# A minibinder against an Actinomycetes N-acetyltransferase

The surface covered by the binder combined aromatic side chains from the target's helices and strands with a polar loop and several charged residues. The target was an N-acetyltransferase from Actinomycetes, possibly a single domain of it, and the binder was a three-helix protein of 63 residues.

Target sequence: MRIRTGVPQDITGIASVHLATRRATYRGILPDEVLDVMTPASVAAWWREYLPQAPRPNTLLVADAESTPQGFAFLQAAGVRGEIFAIHVHPQAQGQGIGRLLIHRALEVLGSWGCDRAVLWVLADNHGAQRFYRKLGWTPVPEGIRVENIDGAPVTEVSYQLPLAPDEPRAGHHPA

Starting binder: SPLEGRILSPEQERDLRLFEEFMRVKDELAEQGVSAEEQFRIIFENYPELFHAYSQIIRLMLK

This is the structural model for those sequences.
Amino acid sequence: MRIRTGVPQDITGIASVHLATRRATYRGILPDEVLDVMTPASVAAWWREYLPQAPRPNTLLVADAESTPQGFAFLQAAGVRGEIFAIHVHPQAQGQGIGRLLIHRALEVLGSWGCDRAVLWVLADNHGAQRFYRKLGWTPVPEGIRVENIDGAPVTEVSYQLPLAPDEPRAGHHPA
Amino acid sequence: SPLEGRILSPEQERDLRLFEEFMRVKDELAEQGVSAEEQFRIIFENYPELFHAYSQIIRLMLK
């Protein structure tokens, strides 16, 4: 398993991971017919069209197994605040430490951009993901709670943060 | 549209319009010879609502 910067050839694999993760995440929240509106073609098209136009700095990270993406993360900074906009591991590849590898690499990249913290959003009802982040040293952002509309369903999200040491000389400094 | 076929709230419809304006402003600055780095700095400092809306749309695309 290798974490690397994504290339255009990864888009099809990323679309597969994205759609599988979405179906698993919103099962029981969204009807299947709503989930099926997003297709591999529509996801791939917006990755090609809008990702190159995303505010900089940004990076797409891919967890690669023999040229097959098993997970991805999309990162962006605004000033010194770094954000992980997405971190997804294919449901069939979960439980293999891929999420930890993606997070460690994401933190290295955010640190290299001069960010003094990393931020992400997670579903309030996703207690497993919240426990995973807390075990990695992440803490809730004060008043970092919002209700977002996802295809007609209100979902509550909570924000987590992790301080980054400015000018840290070692990437991947967080213990497992 | 990056959100073709999605069911959007009125707030998300507004953010999508502002996202499209972000793209338009960026293209105009590029035509003026402004570097990509400077485009994002100018938008961040002078049009923070467009920057915010862009981020909201990217997060929604990734849902």
């Amino acid at each position: 398993m290798r974490i690397r910067t994504g290339v255009p050839q990864d888009i099809t694999g990323i679309a597969s991971v994205h759609l599988a993760t979405r179906r698993a995440t919103y099962r029981g929240i969204l009807p299947d017919e709503v989930l099926d509106v997003m297709t591999p073609a529509s996801v791939a098209a917006w990755w090609r069209e809008y990702l190159p136009q995303a505010p900089r700095p940004n990076t797409l990270l891919v967890a690669d197994a023999e040229s097959t993406p098993q997970g991805f993360a999309f990162l962006q900074a605004a000033g010194v605040r770094g954000e992980i906009f997405a971190i997804h591991v294919h449901p069939q590849a979960q439980g293999q430490g891929i999420g930890r590898l993606l997070i460690h690499r994401a933190l290295e990249v955010l640190g290299s951009w001069g960010c003094d913290r990393a931020v992400l959003w997670v579903l309030a009802d996703n207690h497993g993901a919240q426990r995973f982040y807390r075990k990695l040293g992440w803490t809730p952002v004060p008043e970092g709670i919002r209700v977002e509309n996802i295809d007609g369903a209100p979902v509550t999200e909570v924000s987590y943060q992790l301080p980054l040491a400015p000018d840290e000389p070692r990437a991947g400094h967080h213990p497992a | 549209s990056p959100l073709e076929g999605r069911i959007l709230s009125p707030e998300q419809e507004r953010d999508l319009r502002l996202f499209e304006e972000f793209m338009r402003v960026k293209d105009e600055l590029a035509e003026q010879g402004v570097s990509a780095e400077e485009q994002f700095r100018i938008i961040f400092e002078n049009y923070p609502e467009l920057f915010h809306a862009y981020s909201q749309i990217i997060r929604l695309m990734l849902k």

At the start, the binder's third helix laid I58, M61 and L62 against an aromatic patch that included target W46, W47, F74 and F85. Binder R6, I7, S9 and Q12 met the target loop containing N149 and D151, while the binder's terminal K63 paired with target E157.

All structures and outcomes described here were computed predictions, and none was tested by experiment. Each variant was compared with the baseline, the best design up to that point, and its swaps were carried forward only if it did better.

## 1. K26->R, F51->W, K63->R

Together, K26->R, F51->W and K63->R seemed to help predicted binding. Binder K26 had only grazed target Q53, whereas arginine hydrogen-bonded to its backbone. The larger ring at binder position 51 rested on target A78 instead of P55. Binder R63 kept target E157 and I150 as partners, lost a backbone hydrogen bond to R22 and added packing on Y26. Greater reach may have helped, though no swap could be credited alone. All three entered the baseline.

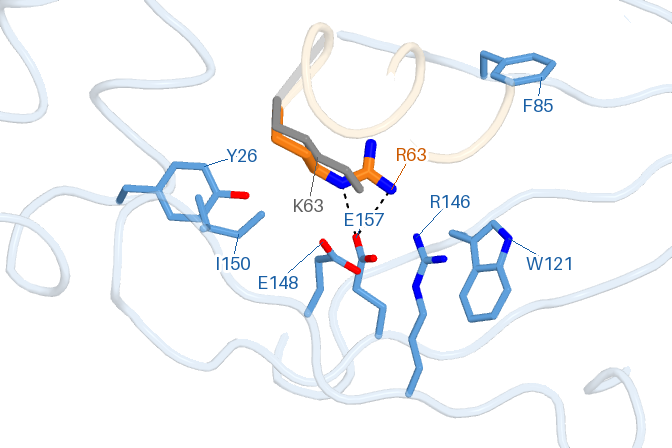
K63->R near target Y26, I150 and E157, with the old side chain gray, the new one orange and target residues blue. Dashes in these pictures mark polar contacts in a single prediction; the description keeps to bonds found in a majority of the models.

## 2. E37->M, S55->N, R63->A

Against the target, the variant with E37->M, S55->N and R63->A was predicted to perform worse than the baseline. Binder residue 37 moved from target R56 to P57, and residue 55 stayed on target F85. Short, uncharged alanine gave up the salt bridge to target E157 and most of the packing on Y26 and I150, which was plausibly the main cost.

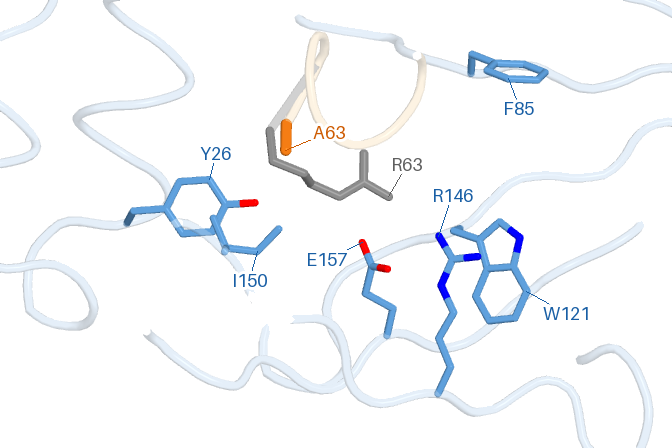
R63->A beside target Y26, I150 and E157.

## 3. E4->S, Y54->L, L62->A

Introducing E4->S, Y54->L and L62->A into the binder sharply decreased its predicted affinity. The variant could not be placed reliably, leaving only the old contacts to interpret. Binder E4 had hardly met the target, but Y54 had hydrogen-bonded to target Y50 and Q76, and binder L62 had nestled among target W46, W47, F85 and A86. Removing both a hydroxyl and nonpolar bulk probably undermined the third helix's fit.

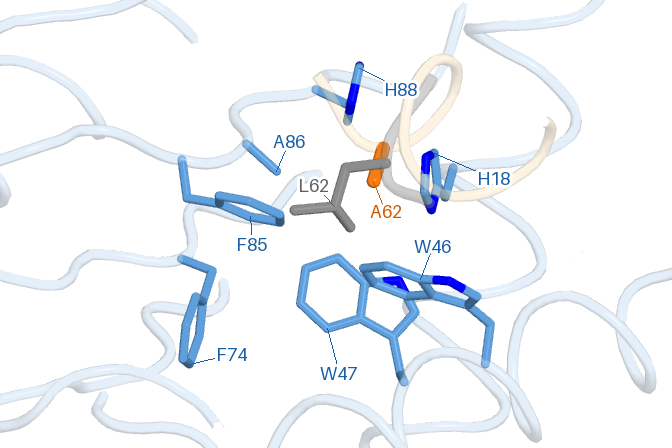
L62->A among target W46, W47, F85 and A86.

## 4. M61->F, R63->H

The swaps M61->F and R63->H seemed to hurt predicted binding badly, and no dependable complex emerged. Binder M61 had lain against target W46, where a rigid ring may have fitted less easily than flexible methionine. Histidine, shorter than arginine and mostly neutral, was unlikely to preserve the salt bridge to target E157.

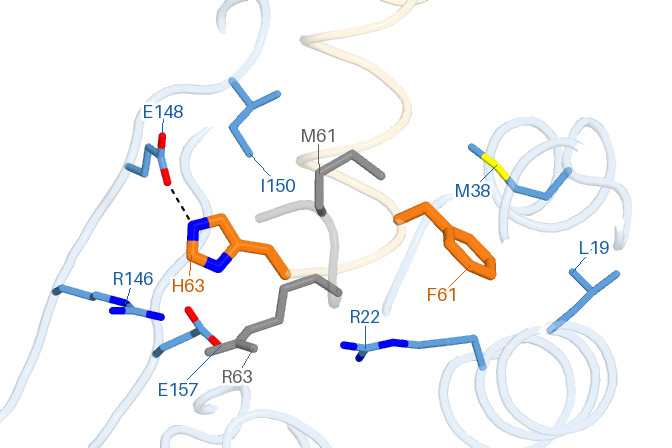
R63->H and M61->F with target R22, M38, I150 and E157.

## 5. R6->K, W51->L, R63->L

The variant carrying R6->K, W51->L and R63->L performed far worse than the baseline in the predictions. Its position on the target was uncertain. Previously, binder R6 had paired with target D151, binder W51 had covered target A78, and binder R63 had paired with target E157. Lysine retained a positive charge, so the leucines, which removed a broad ring and a charge, were the likelier causes.

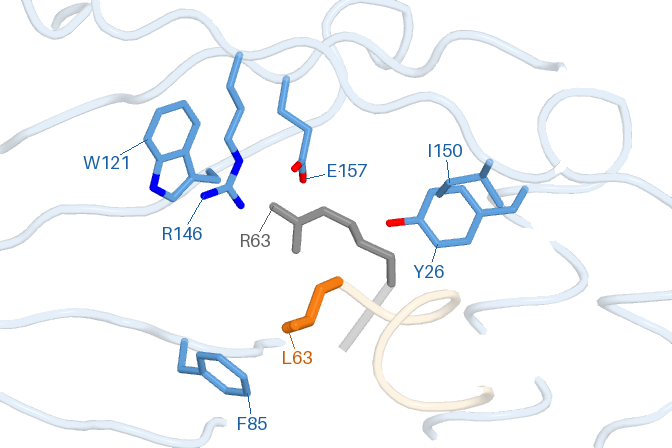
R63->L near target Y26, I150 and E157.

## 6. S9->E, L62->I

Introducing S9->E and L62->I greatly decreased the computed affinity. Binder residue 9 still touched target N149, but binder I7 and Q12 lost hydrogen bonds to that asparagine. Isoleucine at binder position 62 lost target W46, and its backbone bonded to target H18 instead of H88, while binder M61 lost its own bond to H18. Disturbing both regions at once might explain the size of the drop.

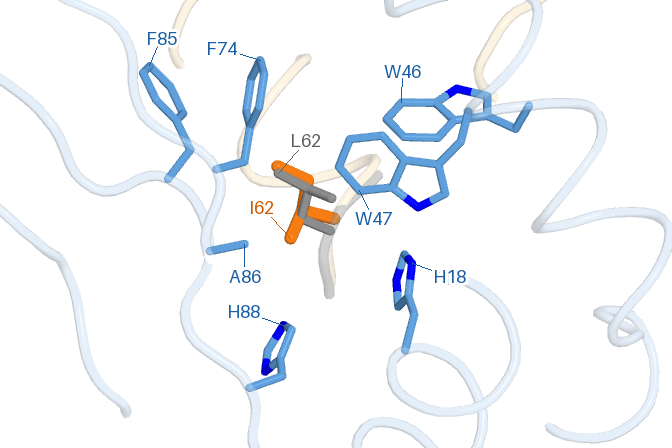
L62->I with target H18, W46, W47, F85 and H88.

## 7. E4->M, I7->M

The pair E4->M and I7->M appeared to hurt modelled binding severely. No trustworthy placement was found. Binder E4 had merely brushed target V37, whereas binder I7 had packed against target D151 and made backbone hydrogen bonds to N149 and D151. Methionine offered the same backbone groups, so isoleucine's branched shape may have mattered for holding them in position.

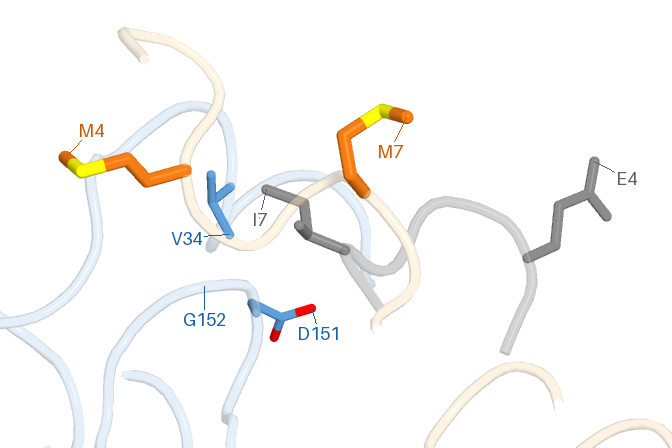
I7->M and E4->M, laid onto the earlier design's pose, near target V34, D151 and G152.

## 8. F40->W, F44->R, S55->D

Against the target, the F40->W, F44->R and S55->D variant was predicted to do worse than the baseline. Binder W40 kept target P55 and added A54. However, binder R44 found no stable partner, and both it and W51 lost target A78. Aspartate at binder position 55 only skimmed target F85. Placing charges beside these nonpolar surfaces probably cost more than the larger ring supplied.

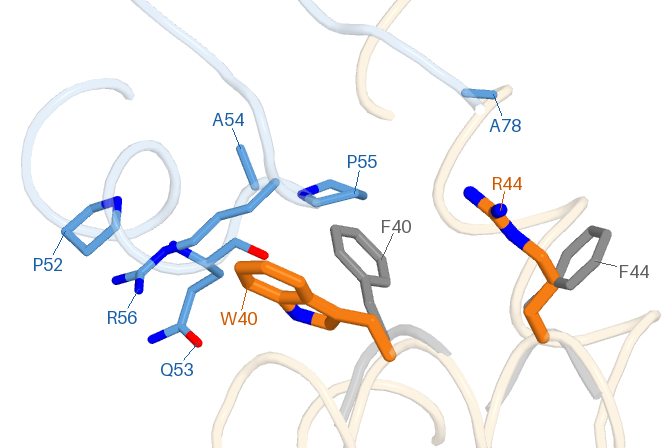
F40->W and F44->R near target A54, P55 and A78, with the old binder laid onto the new pose.

## 9. Q12->F, A36->M, Y54->F

Introducing Q12->F, A36->M and Y54->F steeply lowered the expected affinity, and the binding geometry was left unresolved. Binder Q12 had hydrogen-bonded to target E148 and N149, and binder Y54 to target Y50 and Q76. Phenylalanine side chains could make none of those bonds, a likely source of the loss. Methionine might also have crowded target R56, where binder A36 had sat.

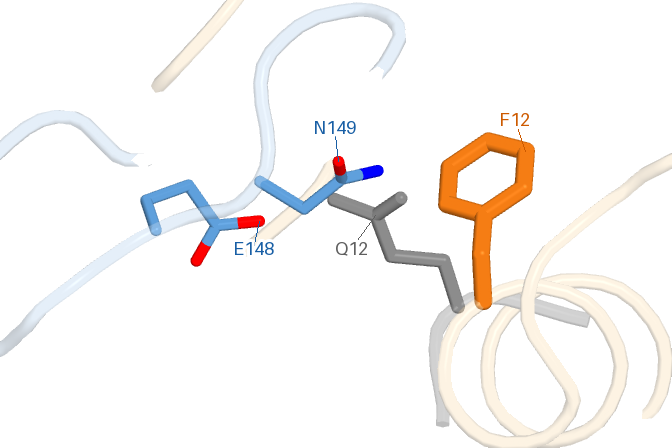
Q12->F, laid onto the earlier design's pose, beside target E148 and N149.

## 10. Y54->F, R63->F

Combining Y54->F with R63->F seemed very harmful to predicted binding. The new contacts could not be assigned with confidence. Binder position 54 kept its ring but lost the hydroxyl suited to target Y50 and Q76, and position 63 lost the charge that complemented target E157. Nonpolar bulk was apparently insufficient at one or both sites.

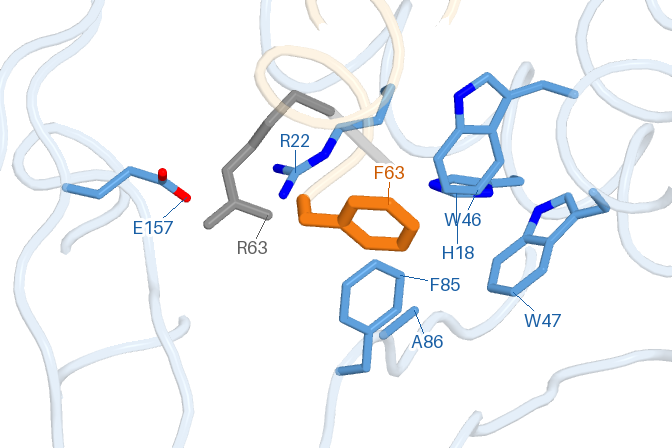
R63->F with target H18, R22, W46, F85 and E157.

## 11. I7->R, S9->T, L62->S

The variant with I7->R, S9->T and L62->S was computed to perform far below the baseline. It yielded no convincing arrangement on the target. Binder I7 and S9 had lain along the target loop at D151 and N149, and binder L62 had filled the aromatic patch. Small, polar serine seemed a poor match for those rings, although the loop swaps could also have contributed.

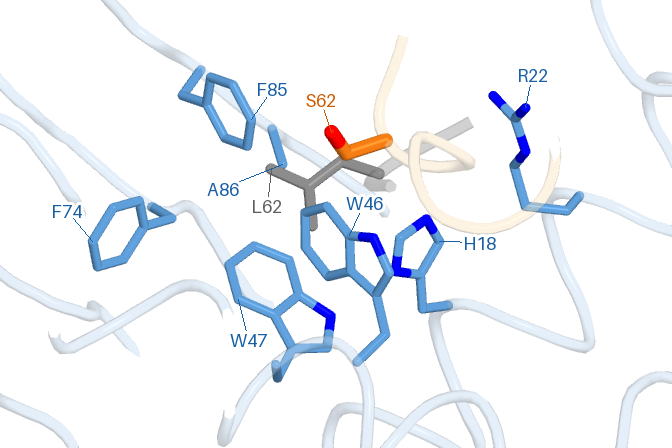
L62->S among target W46, W47, F74 and F85.

## 12. E37->Q, L62->I

Introducing E37->Q and L62->I decreased predicted affinity. Neutral glutamine largely withdrew from target R56, which binder E37 had contacted. Isoleucine kept leucine's packing partners this time, but its backbone again switched from target H88 to H18, and binder M61 again lost its bond to H18. The recurrence suggested that branching close to the backbone altered how the helix end was seated.

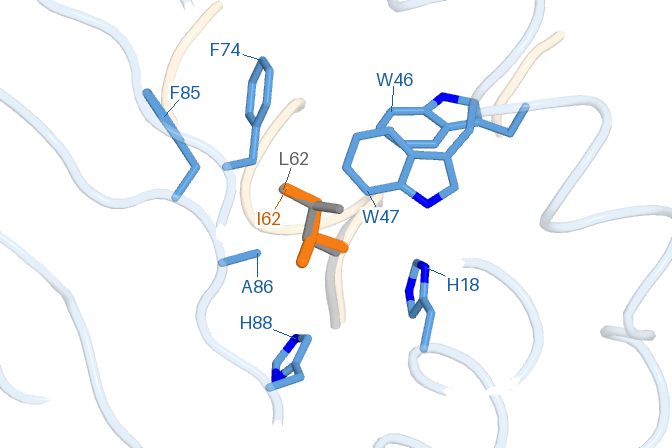
L62->I beside target H18, W46, W47, F85 and H88.

## 13. P2->M, R63->E

The swaps P2->M and R63->E seemed to damage modelled binding heavily, leaving the binder's location in doubt. Binder P2 had touched target W46, and replacing proline may have loosened that loop. In the baseline geometry, glutamate at binder position 63 would have faced target E157, exchanging attraction for probable repulsion.

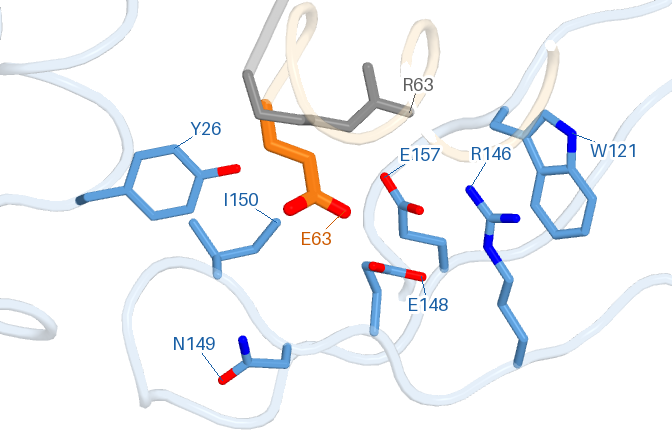
R63->E, laid onto the earlier design's pose, near target Y26, R146, I150 and E157.

## 14. F40->H, Y54->H, L62->E

Against the target, the F40->H, Y54->H and L62->E variant was predicted to fare much worse than the baseline. No reliable interface could be drawn. Binder F40 and Y54 had both leaned on target P55, and histidine made each smaller and more polar. Glutamate at binder position 62 was a strong suspect, since burying a charge among target W46, W47 and F85 would mean stripping away its water.

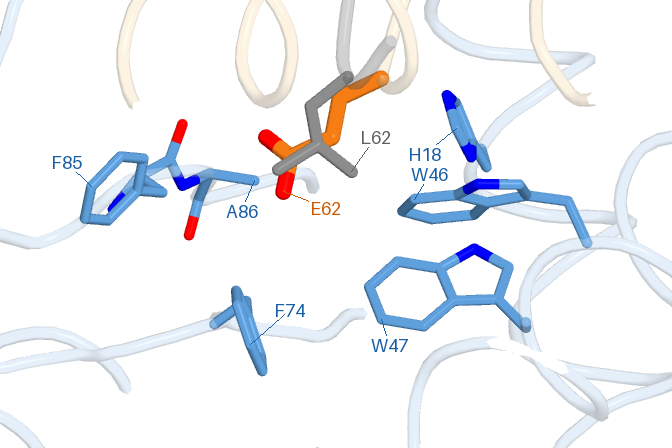
L62->E, laid onto the earlier design's pose, among target W46, W47 and F85.

## 15. S9->D, F40->V

Introducing S9->D and F40->V into the binder increased its predicted affinity. Aspartate rested on target N149 as serine had, while valine met target A78 in place of P55. Binder R41 gained contact with target G79, and binder W51 with target F85. The smaller residue at position 40 may have let the second helix settle closer, but its effect was not separated from that of aspartate. Both swaps joined the baseline.

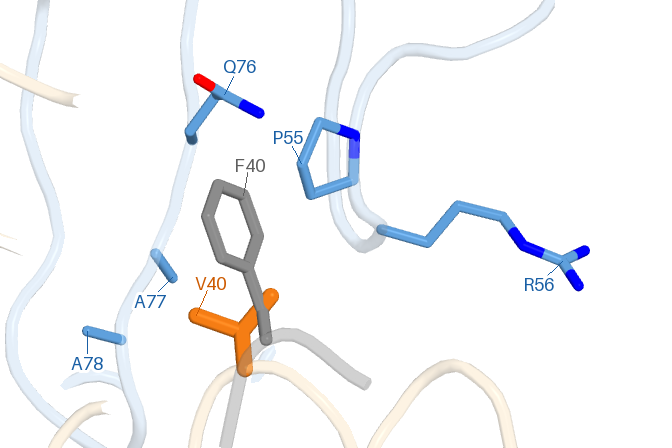
F40->V near target P55, Q76 and A78.

## 16. D9->T, F44->I, R63->E

Together, D9->T, F44->I and R63->E seemed to hurt predicted binding greatly. The binder sat differently, with T9 detached from target N149 and I44 from target A78. Binder E63 formed a salt bridge with target R146 but lay near the like charge of target E157. The new pairing apparently did not compensate for what was lost.

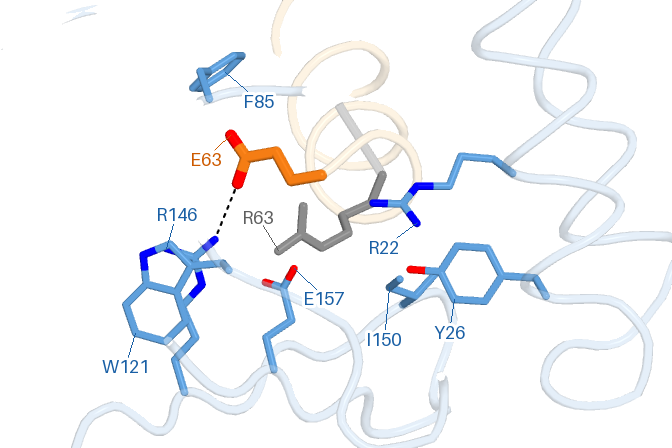
R63->E with target R22, F85, R146 and E157.

## 17. S1->M, I7->N

The S1->M and I7->N variant performed far worse than the baseline in the predictions, and its orientation could not be established. Binder S1 had lacked a lasting target contact, which pointed toward position 7. Asparagine removed the branched, nonpolar side chain beside target D151, perhaps unsettling the neighboring backbone hydrogen bonds.

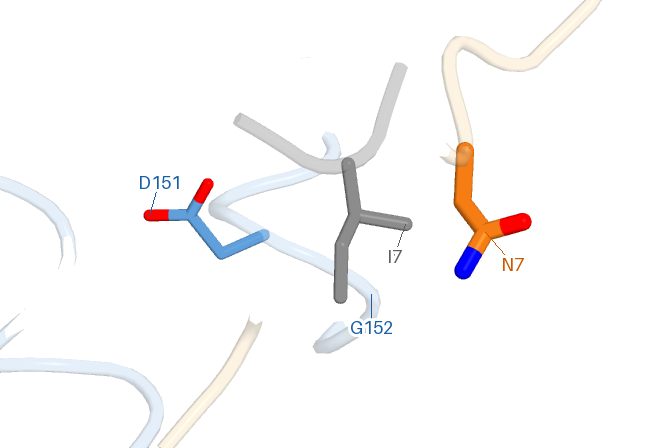
I7->N, laid onto the earlier design's pose, beside target D151 and G152.

## 18. S1->M, H52->Y

Introducing S1->M and H52->Y left the predicted affinity essentially unchanged. Neither original binder residue had engaged the target consistently; methionine remained free, and tyrosine only just reached target R81. Neither swap was kept. The apparent tolerance of S1->M suggested that I7->N had caused the preceding variant's decline.

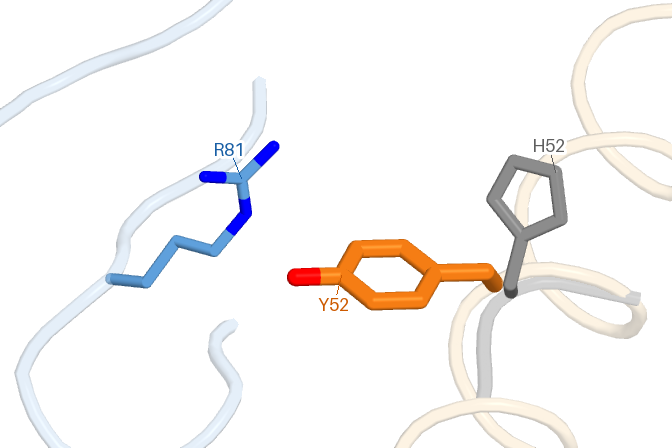
H52->Y beside target R81.

## What the predictions favored

The best design was variant 15, which was predicted to bind far better than the start. It carried S9->D, K26->R, F40->V, F51->W and K63->R.

Final binder: SPLEGRILDPEQERDLRLFEEFMRVRDELAEQGVSAEEQVRIIFENYPELWHAYSQIIRLMLR

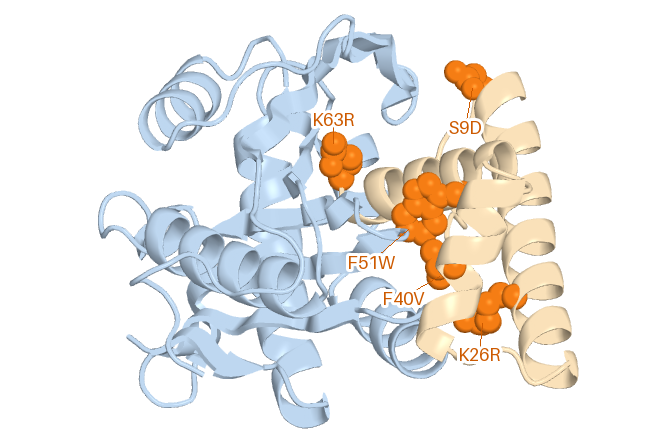
The whole final complex, with the target pale blue, the binder pale orange and side chains that differ from the start as orange spheres.

Along the binder's third helix and tail, the predictions favored leucine at 62 against target W47, F85 and A86, and tyrosine at 54 to hydrogen-bond with target Y50 and Q76. Arginine at binder position 63 supplied both a charge for target E157 and a long side chain to lie on Y26 and I150.

Near the binder's other end, they favored isoleucine at 7 and glutamine at 12 along the target loop containing N149 and D151, with binder D9 accommodated alongside. Nonpolar binder V40, F44 and W51 gathered around target A78, and binder R26 reached the backbone of target Q53.

The predictions disfavored variants that removed or reversed the binder's charge at 63, made 62 smaller, polar or differently branched, replaced I7, stripped the hydrogen-bonding groups from 12 and 54, or put charges at 44 and 55. Because the swaps always came in groups, each of these preferences remained an inference.